The starting design is a 113-residue nanobody that lays its CDR2 along an exposed strand of the target, a coenzyme Q-binding protein COQ10 START domain-containing protein from an Actinomycetes bacterium.

Target: MAGIEETIDVDVSAGRAYEIWADFPGYTRFVKGVRRLRRDGDELHWEAKAGPKSVEWTARIVAEEPGSRLAWEAPEGPIDTDITFESLGPERTRVVFRERMHDSLPAEVTAALGAAGSRARDDLGRYRELAEGRDPDPLGSQD

Starting design: QVQLQESGGGLVQPGGSLRLSCAASGTNIDNASLGWYRQAPGKERELVASIFGRHFRLYAESVEGRFTISRDNVKNTLYLQMNSLKPEDTAMYYCRDYSSGSWGQGTQVTVSS

Modelled complex:
């Protein structure tokens, strides 16, 4: 299983840093390729683009600890995600984003997801801009 | 041994709908990874839609918003609901079980005025 870990420091409290990630419909503002993300109970219903292909899956929230940790797993989907928040001060937070890709996917899906590390860094950059009250760089077209 | 049998193809006018079926035997399709492919004359076979386990679906850009892949675990059958059909959807449609690598024999879909 391929995995990535990316770290970014943001100039907001851990509570605020967490709140942006916990606002799942807001992912369309900073996660490239996400067309819709909605929560229903402990389920996250993803609709996204993987290259030219449209993908949909459901993940389940497995950790929801405000200001500290947010994690979900998608055993029948492409990616498990684990995000931790460490306060470095009242207006400074270290965010560690971990992503593990499932390795039984067809080649055309894994090829579309194969730049996950660089995509995560770009998404985290847009996340930081949003968190710090700036307009993030424009996302690419969903279509 | 896994066996797959497609059905539900036919001749339809542009804008029409069809539902293709793929009846499976020798495997339980609950949690299975399965796909629909199509091949037009003179072209390479292309992926149309896939389902991985219960909740992960993938669609080709050309069919997004028009086609829906689903399964019925009681009937052990995979479906492709095809709406807003276009002449370019004309092809032989095949069902595939990724785990075994098995293919069905195909069902013809023809979209013409």
């Amino acid at each position: 299983m391929a995995g990535i870990e990316e770290t970014i420091d943001v100039d907001v409290s851990a509570g605020r840093a967490y709140e942006i990630w916990a606002d799942f419909p807001g992912y369309t503002r900073f996660v490239k390729g996400v067309r819709r993300l909605r929560r229903d109970g402990d389920e996250l219903h993803w609709e996204a683009k993987a290259g030219p292909k449209s993908v949909e899956w459901t993940a389940r929230i497995v950790a929801e600890e405000p200001g500290s940790r947010l994690a979900w797993e998608a055993p029948e989907g492409p990616i498990d995600t684990d995000i931790t928040f460490e306060s470095l001060g009242p207006e400074r937070t270290r965010v560690v984003f971990r992503e593990r890709m499932h390795d039984s996917l067809p080649a055309e899906v894994t090829a579309a997801l194969g730049a996950a590390g660089s995509r995560a860094r770009d998404d985290l950059g847009r996340y930081r801009e949003l968190a710090e009250g700036r307009d993030p760089d424009p996302l690419g077209s969903q279509d | 041994q896994v066996q797959l049998q497609e059905s539900g193809g036919g001749l339809v006018q542009p804008g029409g709908s069809l539902r293709l079926s793929c009846a499976a035997s020798g495997t339980n399709i609950d949690n299975a990874s399965l796909g629909w492919y199509r091949q037009a004359p003179g072209k390479e076979r292309e992926l149309v839609a896939s389902i991985f386990g219960r909740h992960f679906r993938l669609y080709a850009e050309s069919v997004e918003g028009r086609f829906t892949i689903s399964r019925d675990n009681v009937k052990n059958t995979l479906y492709l609901q095809m709406n807003s059909l276009k002449p370019e959807d004309t092809a032989m449609y095949y069902c595939r079980d990724y785990s075994s690598g098995s293919w069905g024999q195909g069902t013809q879909v023809t979209v013409s005025s």

All structures and binding effects here are computed estimates rather than measurements. Numbering runs sequentially along each chain, not by an antibody scheme.

Binder Arg57 and Tyr59 pair backbones with target Glu56 and Ser54. Beside them, binder Phe56 rests in a largely nonpolar patch formed by target Val55, Trp57, Gly77, Pro78, Leu105 and Val109.

Trial 1 combines p.His55Arg and p.Tyr59Arg, replacing residues that touch target Thr58 and Ser54, respectively. Predicted binding is stronger, and this design becomes the incumbent. Arg55 forms a salt bridge with target Glu43, pairs backbones with Thr58 and contacts Glu76. Arg59 keeps the backbone bond and adds a salt bridge to target Glu56, while binder Glu61 engages target Lys49 and Pro52. Complementary charge and longer strand pairing probably help, though neither edit can be credited alone.

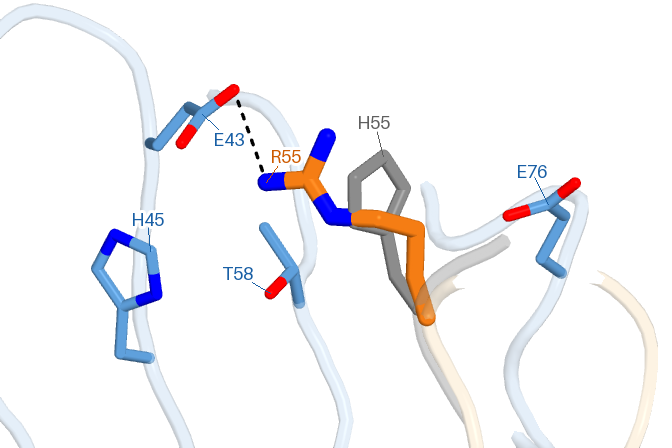
The p.His55Arg site with target Glu43, His45, Thr58 and Glu76, showing the old side chain in gray, the new in orange and target residues in blue. Only one of the repeated predictions is pictured each time, with dashes for its possible hydrogen bonds; the discussion ignores those that don't recur across predictions.

Trial 2 makes p.Phe56Tyr, where the ring touches target Trp57, Glu76, Gly77, Pro78 and Val109. The variant is probably a far weaker binder than the incumbent. No reliable bound arrangement emerges; the patch may be unable to accommodate a hydroxyl.

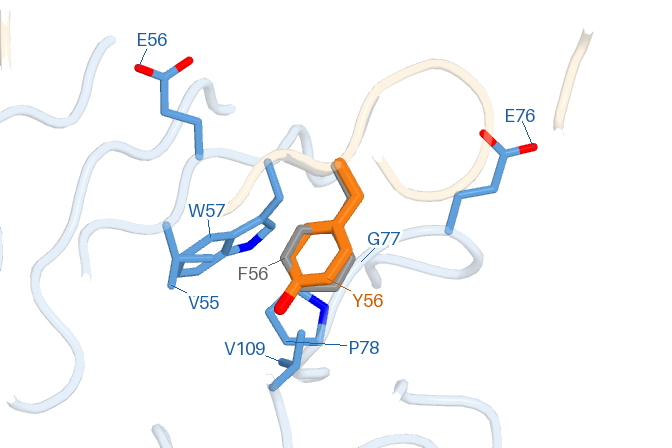
The p.Phe56Tyr site with target Trp57, Pro78 and Val109.

Trial 3 tests p.Arg54Ile, at a residue whose backbone hydrogen-bonds to target Glu76. With this edit, modelled binding is weakened. The bond survives, but binder Arg55 stops packing against Glu76. Losing positive charge near that acid may be the cost.

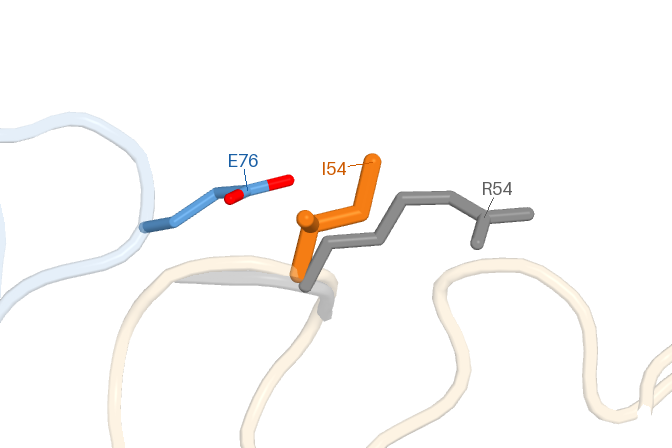
The p.Arg54Ile site with target Glu76.

Trial 4, p.Arg55Tyr, replaces the arginine contacting target Glu43, Thr58 and Glu76. This variant is predicted to bind less tightly than the incumbent. Tyrosine keeps only the packing against Thr58, suggesting that an aromatic ring suits this polar site poorly.

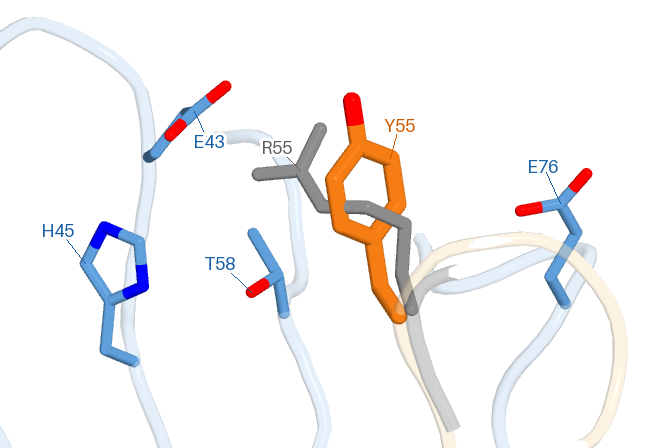
The p.Arg55Tyr site with target Glu43, Thr58 and Glu76.

Trial 5 introduces p.Leu58Tyr, where leucine lies against target Lys53 and Val55. The edit sharply lowers predicted affinity. The binder cannot be placed with confidence, perhaps because the larger ring crowds the paired strands.

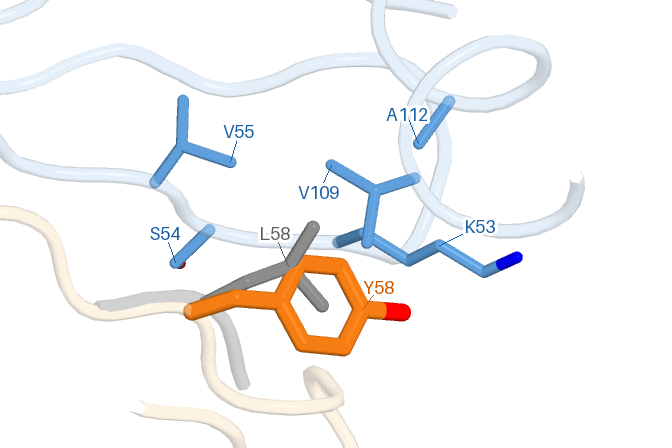
The p.Leu58Tyr site with target Lys53, Val55 and Val109.

Trial 6, p.Arg55Val, again replaces the partner of target Glu43, Thr58 and Glu76. It is expected to yield a looser binder. Valine merely rests against Glu76, and its branched, nonpolar side chain probably fits these polar surroundings badly.

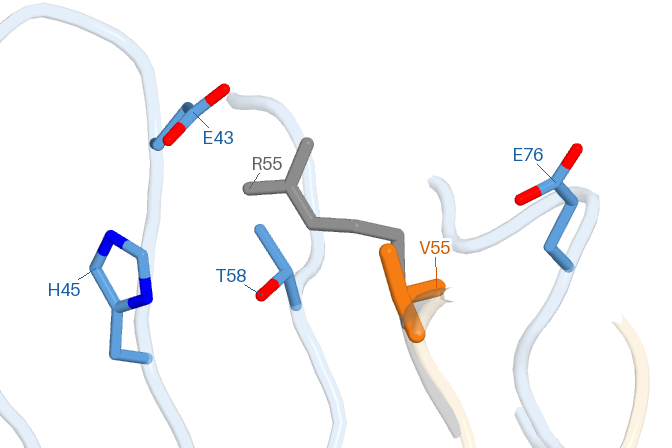
The p.Arg55Val site with target Glu43, Thr58 and Glu76.

Trial 7 pairs p.Phe52Asp with p.Arg96Asp. Phe52 touches target Pro106 and Val109, while Arg96, in CDR3, forms a salt bridge with target Glu108. Computed binding is far weaker, and no dependable complex results. Added negative charge near Glu108 could be repulsive, but the two effects cannot be separated.

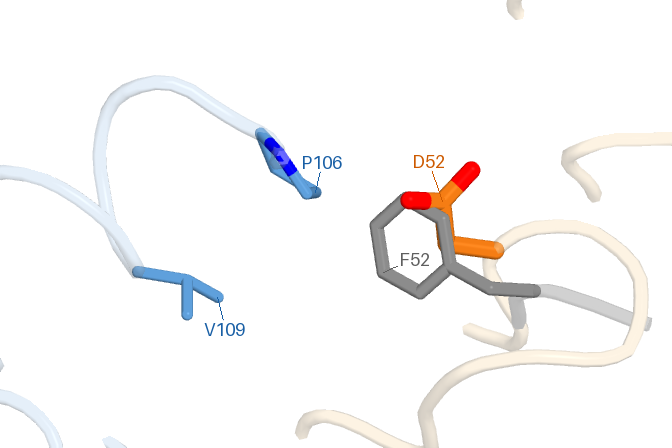
The p.Phe52Asp site with target Pro106 and Val109.

Trial 8 applies p.Arg55Asn to the arginine that reaches target Glu43, Thr58 and Glu76. The variant probably binds about as well as the incumbent, which stays. Asparagine retains only the Thr58 packing, so the salt bridge appears dispensable. Tyrosine makes the same contact and fares worse, suggesting that a hydrophilic side chain matters more than any particular bond.

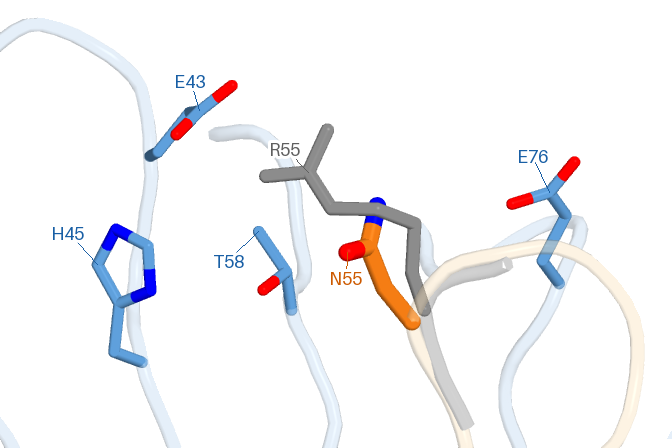
The p.Arg55Asn site with target Glu43, Thr58 and Glu76.

Trial 9, p.Phe56Val, replaces the ring lying against target Trp57, Glu76, Gly77, Pro78 and Val109. Modelled binding is greatly weakened. Valine reaches only Val109, and binder Tyr37, Arg54 and Arg55 lose hydrogen bonds, although Arg55 gains a salt bridge to target Glu76. An underfilled patch probably unsettles the surrounding interface.

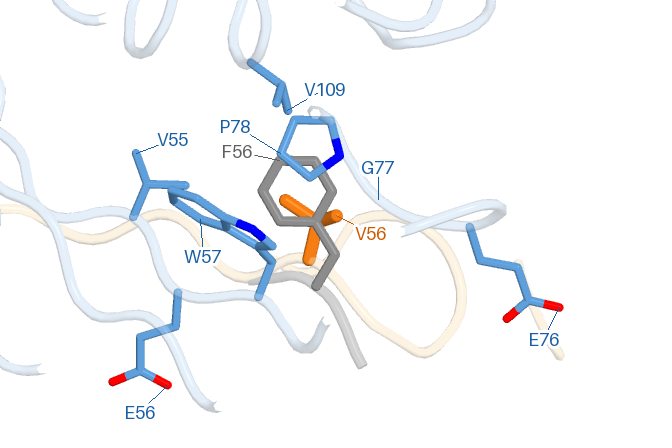
The p.Phe56Val site with target Trp57, Pro78 and Val109.

Trial 10 places p.Arg54Pro where the binder backbone bonds to target Glu76. This variant is predicted to bind less tightly. Proline touches Glu76, but neither it nor binder Arg55 hydrogen-bonds to that acid. Proline's lack of an amide hydrogen may contribute, alongside the lost charge.

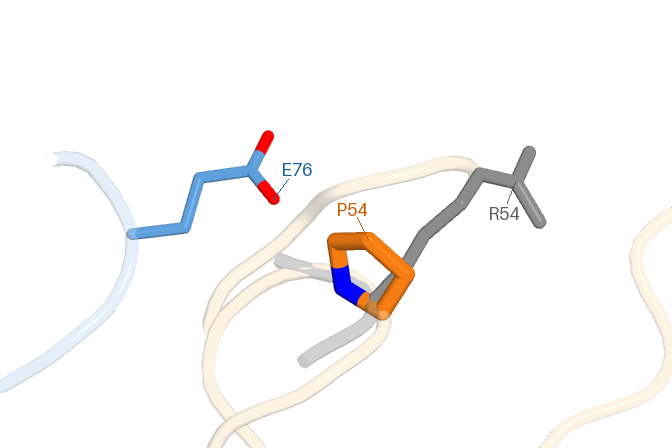
The p.Arg54Pro site with target Glu76.

Trial 11 makes p.Tyr98Leu in CDR3, where tyrosine leans on target Pro106. The edit lowers computed affinity. Leucine still touches Pro106, while binder Leu47 and Arg55 lose packing against target Lys53 and Glu76, respectively. A flat ring may cover proline better.

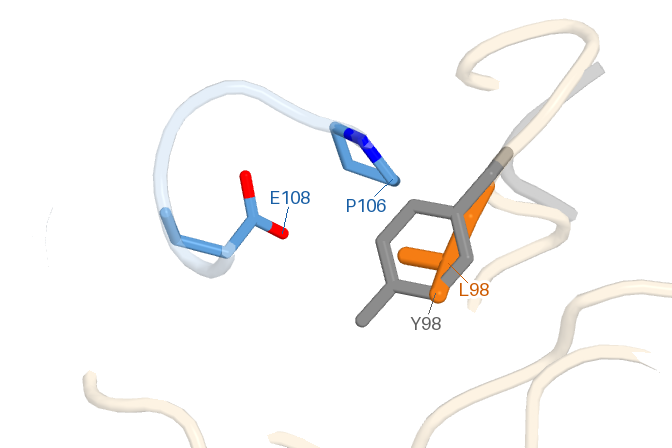
The p.Tyr98Leu site with target Pro106 and Glu108.

Trial 12, p.Phe52Tyr, adds a hydroxyl to the ring touching target Pro106 and Val109. The predicted result is a looser binder. Both contacts persist, but binder Arg96 loses its salt bridge to target Glu108, and binder Leu47 leaves target Lys53. The longer side chain may nudge its neighbors aside.

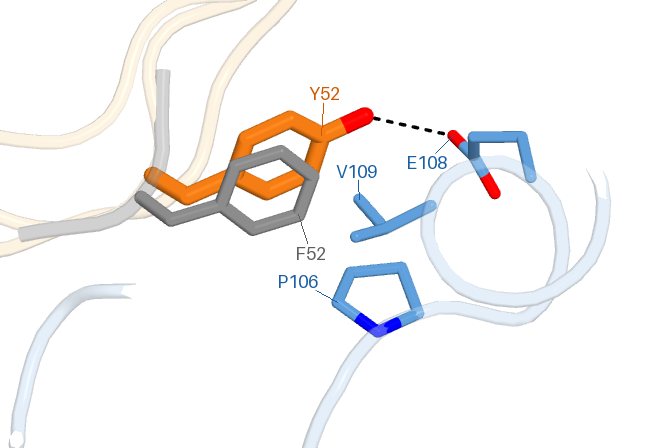
The p.Phe52Tyr site with target Pro106, Glu108 and Val109.

Trial 13 combines p.Arg54Asn and p.Arg57Asp, at residues whose backbones bond to target Glu76 and Glu56, respectively. Predicted binding is much weaker, with no trustworthy placement of the binder. Removing positive charges and adding an acid probably disfavors this acidic surface, though each edit's share is unknown.

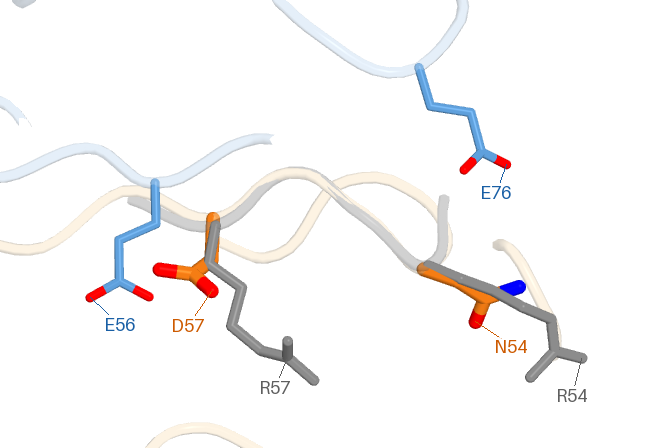
The p.Arg57Asp and p.Arg54Asn sites with target Glu56 and Glu76.

Trial 14, p.Phe52Asn, puts a small amide in place of the ring against target Pro106 and Val109. The variant is probably a stronger binder and becomes the incumbent. Asn52 hydrogen-bonds to the backbone of target Glu76 and touches Leu105, while binder Phe56 trades target Glu76 and Gly77 for Leu105. A compact, neutral donor seems to satisfy a backbone group that neither aromatic residue engages.

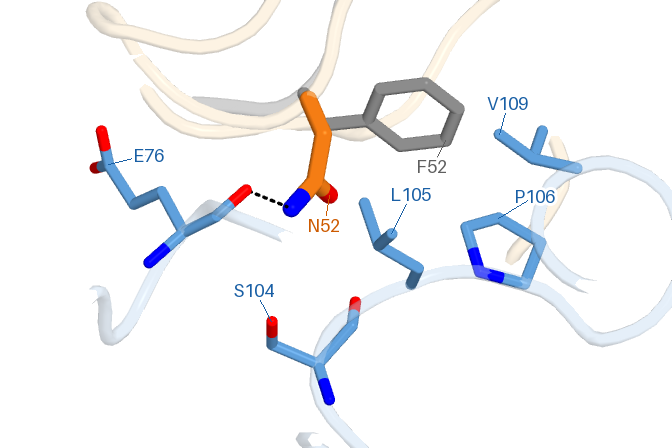
The p.Phe52Asn site with target Glu76, Leu105, Pro106 and Val109.

Trial 15 tests p.Ser33Leu in CDR1, where serine just grazes target Pro106. With leucine there, modelled binding is weakened. Leu33 contacts target Leu105 and Pro106, but binder Asn52 loses Leu105, suggesting that the added bulk competes for space.

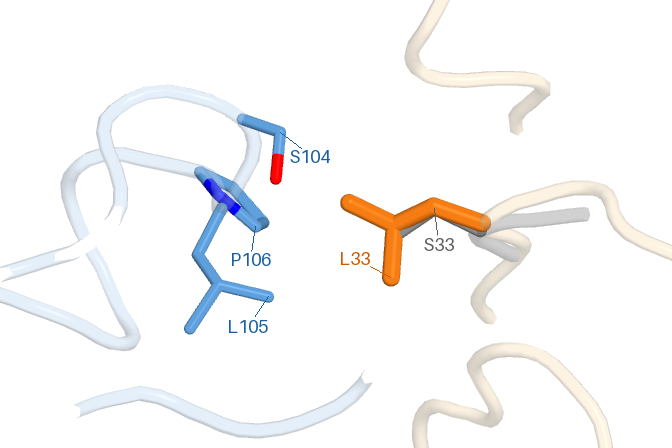
The p.Ser33Leu site with target Ser104, Leu105 and Pro106.

Trial 16, p.Phe56Met, replaces the ring now touching target Trp57, Pro78, Leu105 and Val109. This variant is expected to bind far less tightly. Methionine reaches target Trp57, Gly77 and Pro78 but misses Leu105 and Val109, and binder Asn52 loses its hold on target Glu76 and Leu105. A flexible chain apparently cannot span the patch as the ring does.

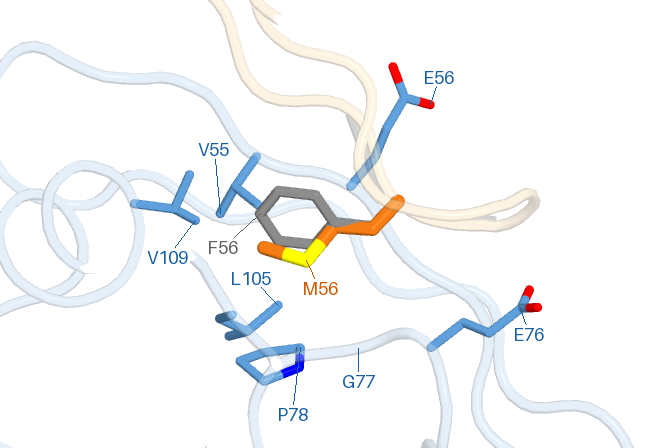
The p.Phe56Met site with target Gly77, Pro78, Leu105 and Val109.

Trial 17 introduces p.Asn31Arg in CDR1, where asparagine makes only glancing contact with target Glu76. The edit raises predicted affinity and is kept. Arg31 has no persistent partner, although binder Phe56 gains target Val55. The contacts do not clearly explain the gain; longer-range attraction to the acidic target is one possibility.

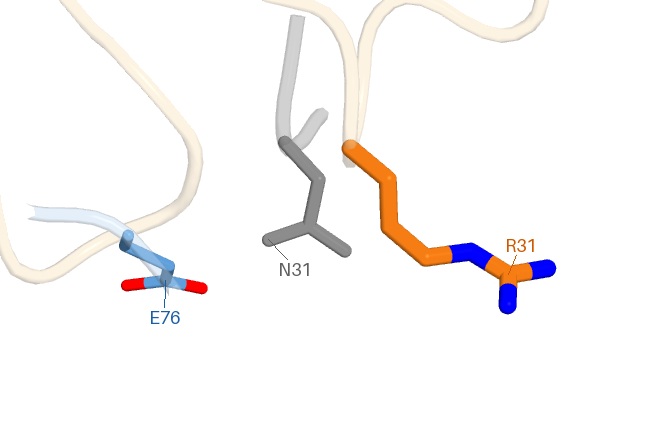
The p.Asn31Arg site with target Glu76.

The best design carries p.Asn31Arg, p.Phe52Asn, p.His55Arg and p.Tyr59Arg. Its interface is confidently modelled, and it is predicted to bind far better than the starting design.

Final design: QVQLQESGGGLVQPGGSLRLSCAASGTNIDRASLGWYRQAPGKERELVASINGRRFRLRAESVEGRFTISRDNVKNTLYLQMNSLKPEDTAMYYCRDYSSGSWGQGTQVTVSS

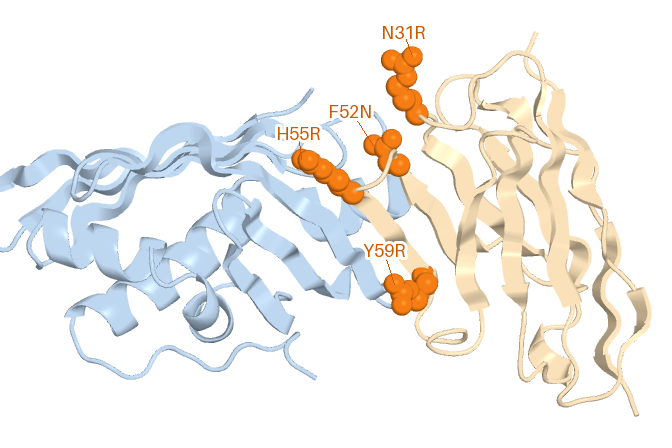
The whole final complex, with the target in pale blue, the binder in pale orange and side chains that differ from the start as orange spheres.

The predictions favor a binder whose CDR2 positions 55, 57 and 59 pair backbones with target Thr58, Glu56 and Ser54, anchored by phenylalanine at 56 in the nonpolar patch. Around that core, they prefer leucine at binder position 58, asparagine at 52, a small serine at 33 and tyrosine at 98 against target Pro106. Binder position 55 accepts arginine or asparagine. Arginine is also favored at 31 and 54 and, on the evidence of paired edits only, at 57 and 59.

The predictions weigh most heavily against replacing binder Phe56, putting tyrosine at 58, and edit pairs that bring acids near target Glu56 or Glu108. They also disfavor tyrosine or valine at binder position 55, isoleucine or proline at 54, tyrosine at 52 and leucine's added bulk at 33.